Interviewer: How does the starting nanobody sit on its target, a tail fiber protein?

Target: MTIFIIDGTNPIMDAVGDQPTERSITLQNKGLSDITEPFTQVLVQAGQKVTFTLIGDEAHKQLLDNLDQINGLKGNVLQIVPTEAEEPTVPASGL

Starting nanobody: EVQLVESGGGVVQPGGSLRLSCAASGFTFSDYEMHWVRQAPGKGPEWVSSINSKGLTLLYADSVKGRFTISRDNSKNTLYLQMNSLRPEDTALYYCARTPPGVLAGPGQLGLLDYSSQGTLVTVSS

Structure prediction before any mutation:
Amino acid sequence: MTIFIIDGTNPIMDAVGDQPTERSITLQNKGLSDITEPFTQVLVQAGQKVTFTLIGDEAHKQLLDNLDQINGLKGNVLQIVPTEAEEPTVPASGL
Amino acid sequence: EVQLVESGGGVVQPGGSLRLSCAASGFTFSDYEMHWVRQAPGKGPEWVSSINSKGLTLLYADSVKGRFTISRDNSKNTLYLQMNSLRPEDTALYYCARTPPGVLAGPGQLGLLDYSSQGTLVTVSS
Repeated sequence: MTIFIIDGTNPIMDAVGDQPTERSITLQNKGLSDITEPFTQVLVQAGQKVTFTLIGDEAHKQLLDNLDQINGLKGNVLQIVPTEAEEPTVPASGL
Repeated sequence: EVQLVESGGGVVQPGGSLRLSCAASGFTFSDYEMHWVRQAPGKGPEWVSSINSKGLTLLYADSVKGRFTISRDNSKNTLYLQMNSLRPEDTALYYCARTPPGVLAGPGQLGLLDYSSQGTLVTVSS
């Protein structure tokens, strides 16, 4: 039985074997207004992308649930997109 | 009354490791996003890393990603920065800092810091 302290401590550094799942996630806001995702607290400005690391499967499920709720209310504007080459490229108008 | 006091700085050889700690008091630590910022000699402040209030959303500057790990222990009101594979260009004065709650936005945070610590010197030198 593994005991974790889940109040912001990184619990696993000296264990052999399992690590908490870390995900690199990029959110893109295709809407016209800024959106703050309430679980991660990440702000994605209108037309922008943000890349962050998210720790744990339960956090990932909460993020997905919140994205579904936001998109149901606002029209499918906040999406997870691929993190490949992750540069915050041109936000507003492409050339 | 807000106080941020860091420790753990020092001199280390390239490839070495240090762990910085930042003890917080005078506010409800678990409500706030927290940040590490550094300032190298002859340069302006550079955002290093940020962590959300729950400790589950982490942001890193590209220059430190994969080598540094931010964490926090809300039961001890303490923020941490584990620095591995240190390089001479990591030499800097390191600060911990707080922003008003509600926004975790990486490098844009430097203008929003409302309290910061005095800083601890990290020197990476052979």

Designer: Its CDR2 loop runs along a target strand, with binder L56 and L58 pairing backbones with target I55 and T53. Binder K54, T57 and L59 cover a patch formed by target F39, T40 and F52, while binder E33, S53 and L104 hydrogen-bond to target Q41. Numbering is sequential along each chain.

Structures and outcomes are computed, not measured, with binding changes reflecting how a model rates each variant's interface.

Interviewer: What does G55H do in CDR2?

Designer: It ranks lower than the starting design. The glycine has no stable target contact, and the variant has no reliable pose, so contacts don't explain this. The loop may need glycine's backbone freedom.

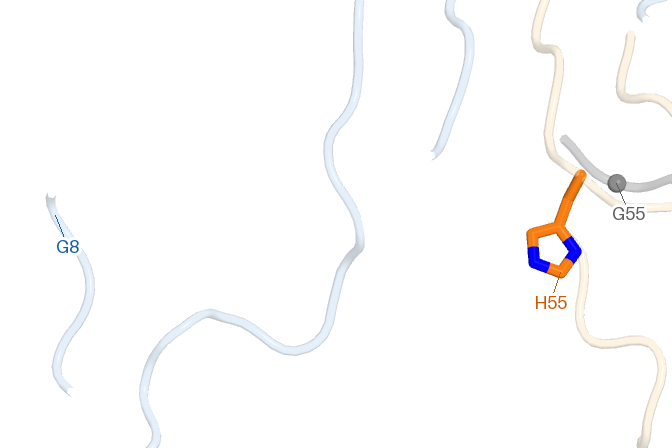
G55H near target G8, with the old side chain gray, the new one orange and target residues blue. These views use one predicted model apiece and draw its polar contacts as dashes; the description keeps to bonds found in a majority of the models.

Interviewer: And L56R, next door?

Designer: Predicted binding is far weaker. The leucine rests against target I55, whereas the arginine variant cannot be placed confidently. A long, charged side chain probably suits that nonpolar spot poorly.

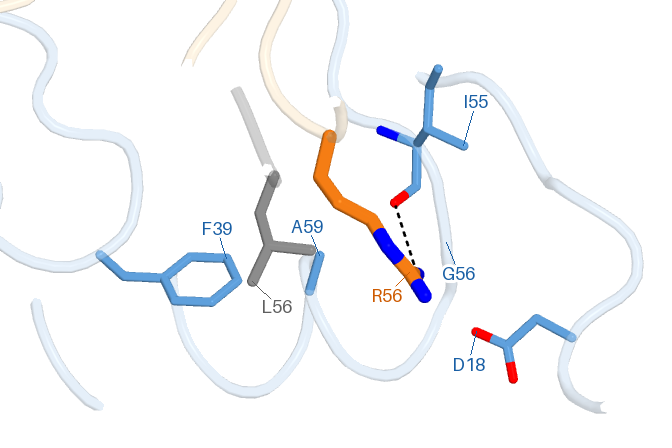
L56R with target D18, F39, I55, G56 and A59.

Interviewer: How about L58V?

Designer: It underperforms in silico. Leucine lies across target T53 and I55, and with valine the pose becomes uncertain. One carbon shorter, valine may cover too little of that strand.

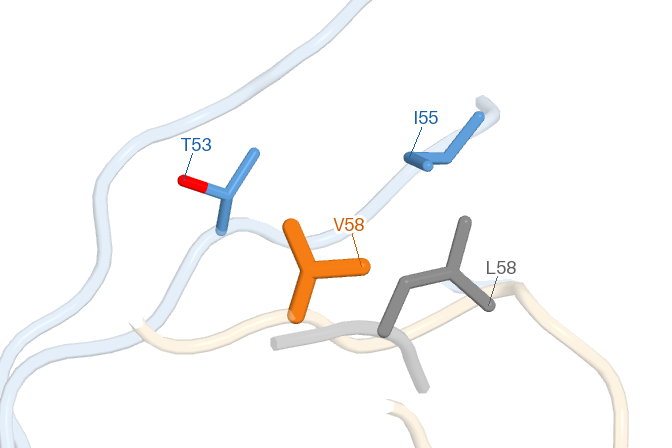
L58V beside target T53 and I55.

Interviewer: What happens with N52L?

Designer: The calculation strongly disfavors it. Asparagine only grazes target F39, T40 and Q41, yet leucine leaves no dependable pose. A small polar group may be needed beside the target's backbone here.

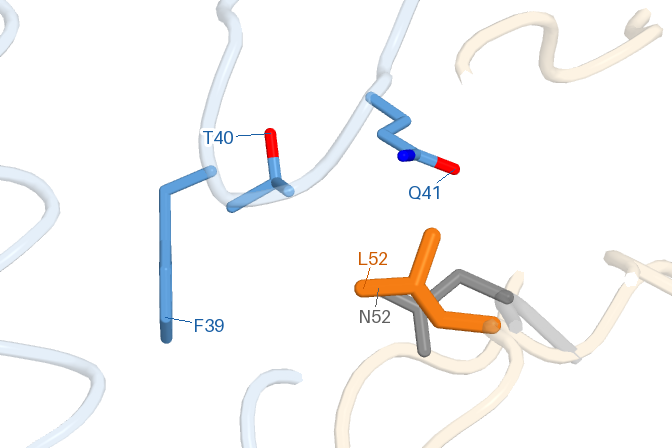
N52L with target F39, T40 and Q41.

Interviewer: And L56W?

Designer: This variant ranks lower. Leucine's fit against target I55 gives way to an uncertain placement. Tryptophan is also hydrophobic, so bulk is the likelier problem.

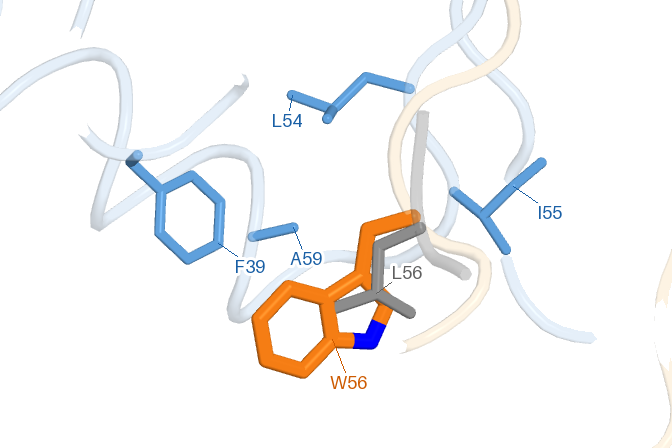
L56W among target F39, L54, I55 and A59.

Interviewer: What about S53Y?

Designer: Predicted binding is weaker, so the starting design remains the incumbent. Serine makes a backbone hydrogen bond to target Q41, and no trustworthy pose emerges with tyrosine. Its ring may crowd that close approach.

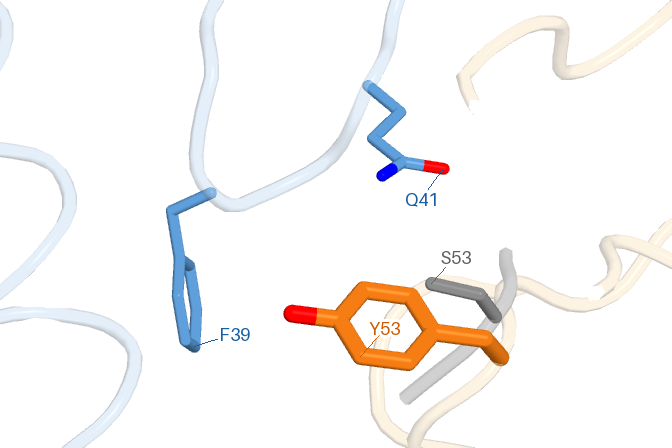
S53Y near target F39 and Q41.

Interviewer: How does T57A fare?

Designer: It outperforms the start in silico and becomes the incumbent. Alanine keeps threonine's contacts with target T40 and F52, and binder N52 now settles against target T40. The smaller side chain seems to let the loop sit closer.

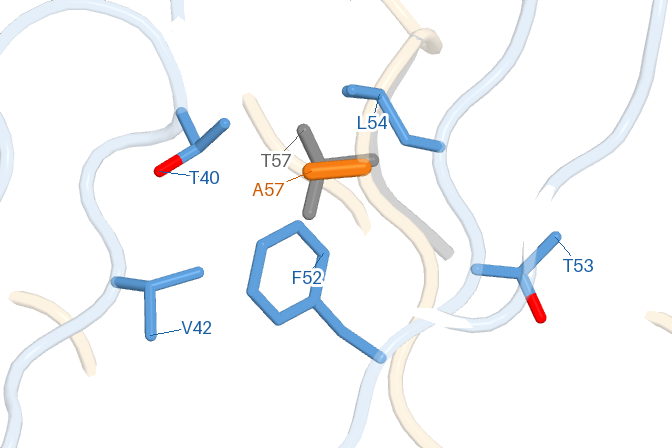
T57A with target T40, V42, F52, T53 and L54.

Interviewer: And L56V on top of that?

Designer: The calculation favors it, and it is carried forward. The pose shifts, and valine keeps the backbone bond to target I55 while its packing moves from that residue to target F39 and the helix residue A59. Taken with arginine and tryptophan, this suggests a site for something compact and nonpolar.

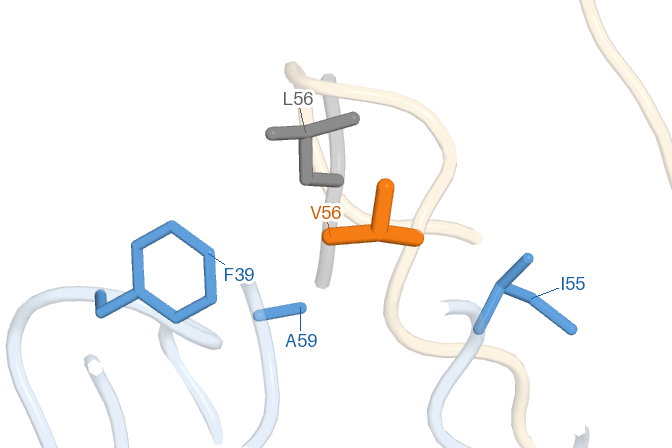
L56V with target F39, I55 and A59.

Interviewer: What does G102V do in CDR3?

Designer: It ranks far below the incumbent. Glycine brushes target T36 and Q41, while valine makes no lasting contact. The binder shifts, its N52 loses a hydrogen bond to the backbone of target T40, and its L104 loses both backbone pairing and packing with target Q41. Glycine probably permits a loop shape those contacts depend on.

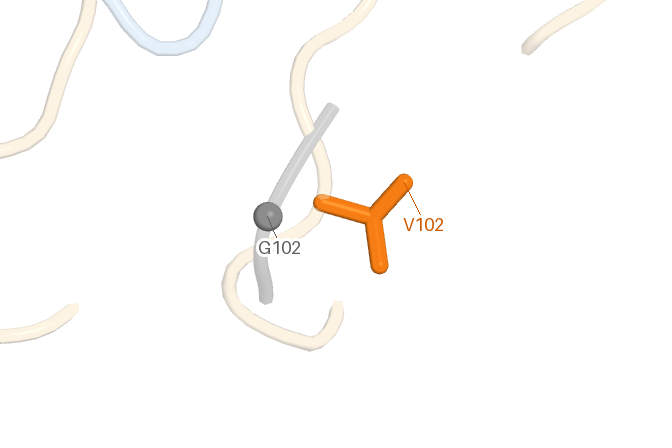
G102V, with no target residue near enough to draw.

Interviewer: How do V56I, G102V and A105P do together?

Designer: They underperform by a wide margin in silico. Isoleucine retains valine's contacts, but binder positions 102 and 105 lose their light touch on the target. In a shifted pose, binder E33 and L104 lose hydrogen bonds to target Q41, and binder V103 leaves target L43. G102V is the natural suspect given its result alone, though the others may contribute.

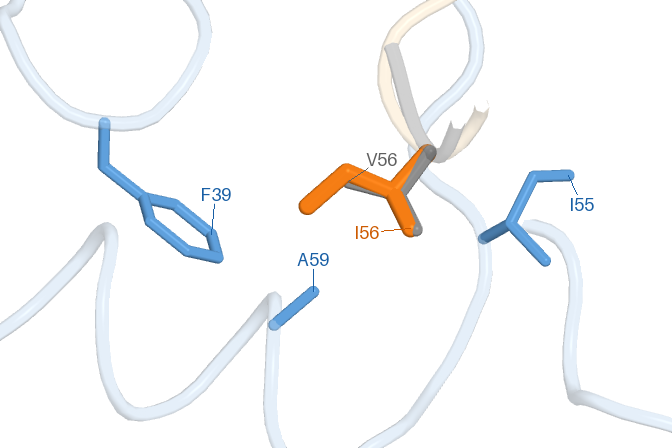
V56I beside target F39, I55 and A59.

Interviewer: And L104V?

Designer: Predicted binding weakens. Leucine pairs its backbone with target Q41 and L43 and leans on target Q41 and V42. Valine contacts target T36 and Q41 without that pairing, and binder E33 loses its bond to target Q41. Leucine's longer reach may keep CDR3 aligned with the strand.

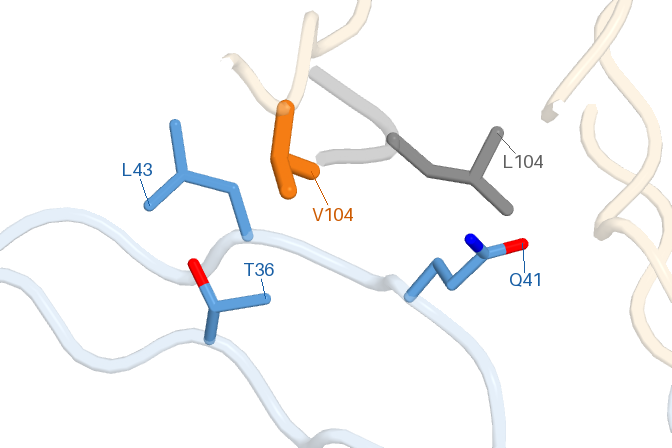
L104V with target T36, Q41 and L43, the old binder overlaid on the new pose.

Interviewer: What about N52Y?

Designer: It is heavily disfavored by the calculation. In the incumbent, asparagine hydrogen-bonds to the backbone of target F39 and T40. Tyrosine, like leucine, yields no convincing pose, suggesting that the small amide is hard to replace.

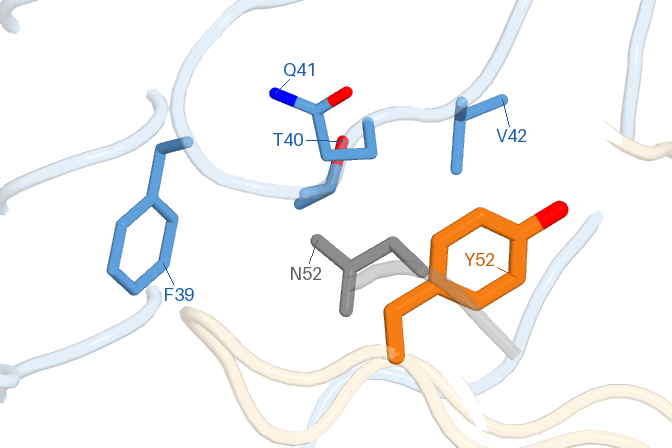
N52Y with target F39, T40, Q41 and V42.

Interviewer: How does A57I compare?

Designer: It ranks far lower. Alanine tucks against target T40, whereas the isoleucine variant has no reliable placement. Since alanine also outranks threonine, space here looks tight.

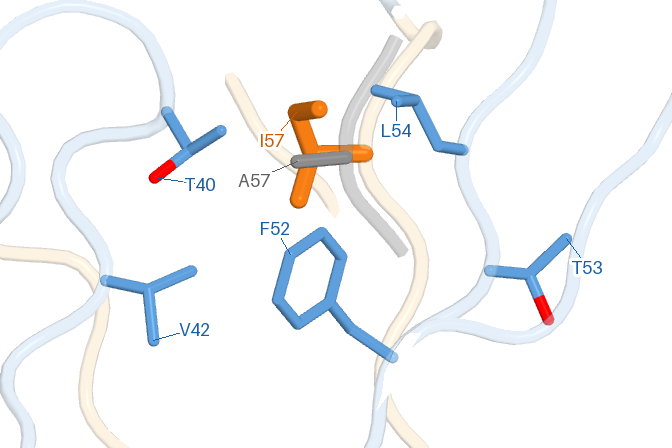
A57I among target T40, V42, F52, T53 and L54.

Interviewer: And V56I, L58I and G102V combined?

Designer: Predicted binding is much weaker. Both isoleucines keep their backbone bonds, but binder position 56 stops packing against target A59, and position 58 against target T53. Binder V102 only skims target Q41. As the pose shifts, binder E33 loses its bond to target Q41, and binder L104 loses its packing there and its bond to target L43. This resembles the other G102V variants, though the mutations aren't separated here.

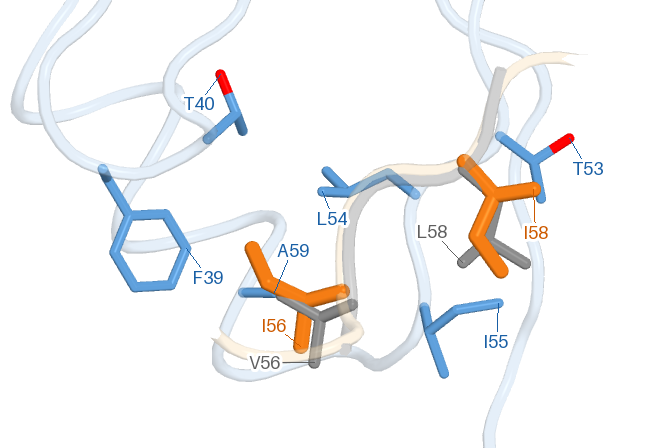
V56I and L58I with target F39, T40, T53, L54, I55 and A59.

Interviewer: What about K54L, L58I and Q109M?

Designer: That variant ranks higher and becomes the incumbent. Leucine, like lysine before it, lies against target F39, perhaps as a better nonpolar partner for the ring. Isoleucine keeps the backbone bond to target T53, though its side chain now rests only on target I55. Binder position 109 has no persistent target contact either way. No single mutation can take the credit.

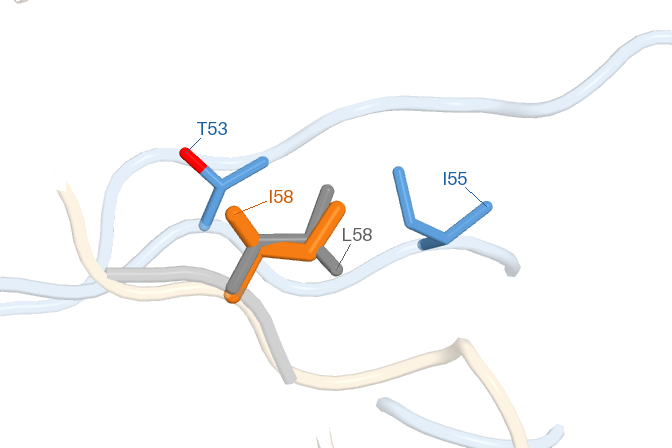
L58I beside target T53 and I55.

Interviewer: How do V56T, A57V and I58T fare?

Designer: The calculation strongly disfavors them. The incumbent's residues cover target F39, A59, T40 and I55, and the variant has no credible pose. The threonines put hydroxyls into nonpolar contacts, while valine enlarges a seemingly cramped position. Any of these could be responsible.

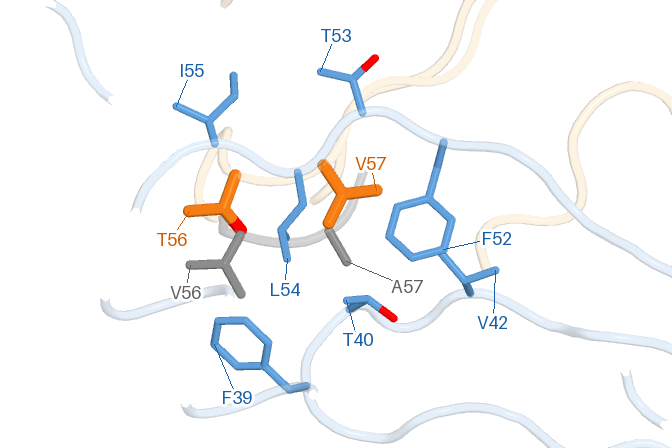
V56T and A57V with target F39, T40, V42, F52, T53, L54 and I55.

Interviewer: And A105G?

Designer: It underperforms in silico, so alanine stays. Alanine's faint contact with target L43 disappears with glycine. That loss seems a thin explanation, and added flexibility beside binder L104 may also matter.

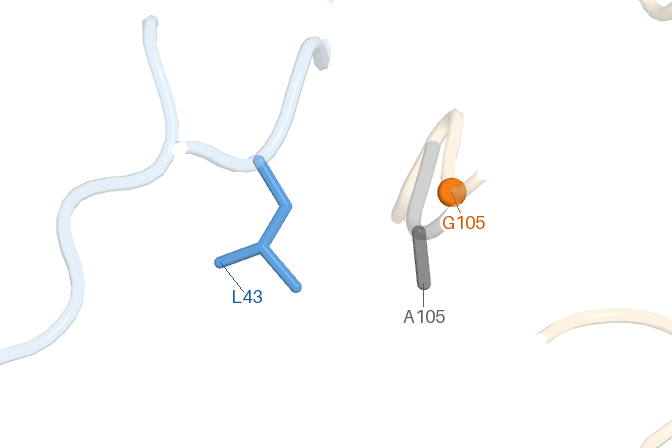
A105G near target L43.

Interviewer: Which design is best overall?

Designer: The one carrying K54L, L56V, T57A, L58I and Q109M. Its predicted binding is far stronger than the start's, and its interface is modelled with confidence.

Final nanobody: EVQLVESGGGVVQPGGSLRLSCAASGFTFSDYEMHWVRQAPGKGPEWVSSINSLGVAILYADSVKGRFTISRDNSKNTLYLQMNSLRPEDTALYYCARTPPGVLAGPGMLGLLDYSSQGTLVTVSS

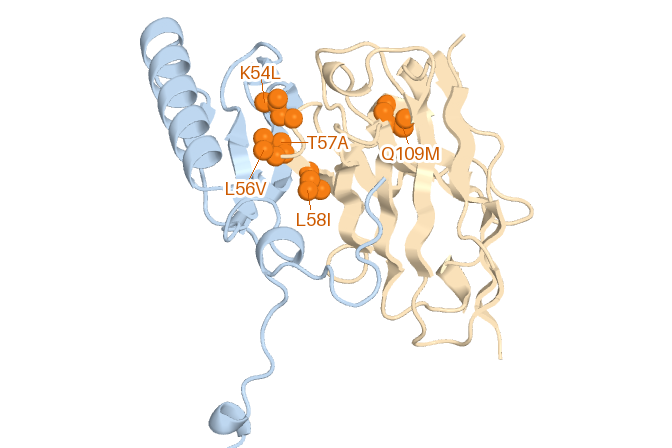
The final complex, with the target pale blue, the binder pale orange and side chains that differ from the start as orange spheres.

Interviewer: So what does this target want from a binder?

Designer: The predictions favor backbone pairing along two target strands: binder positions 56 and 58 with target I55 and T53, and binder L104 with target Q41 and L43. Polar side chains support this, with binder E33 bonding to target Q41 and binder N52 to the backbone of target T40.

Around those bonds, they favor nonpolar binder side chains of closely matched size: valine at 56, alanine at 57, leucine or isoleucine at 58, and leucine at 104. Binder L54, L59 and V103 cover target F39, F52 and L43, respectively, though their individual contributions aren't isolated.

On the binder, they disfavor charge or a large ring at 56, bulk at 53 or 57, shortening 58 or 104 to valine, and trading N52 for a larger hydrophobic residue. They also favor keeping G55, A105 and especially G102, which make little direct contact but probably shape the loops that do.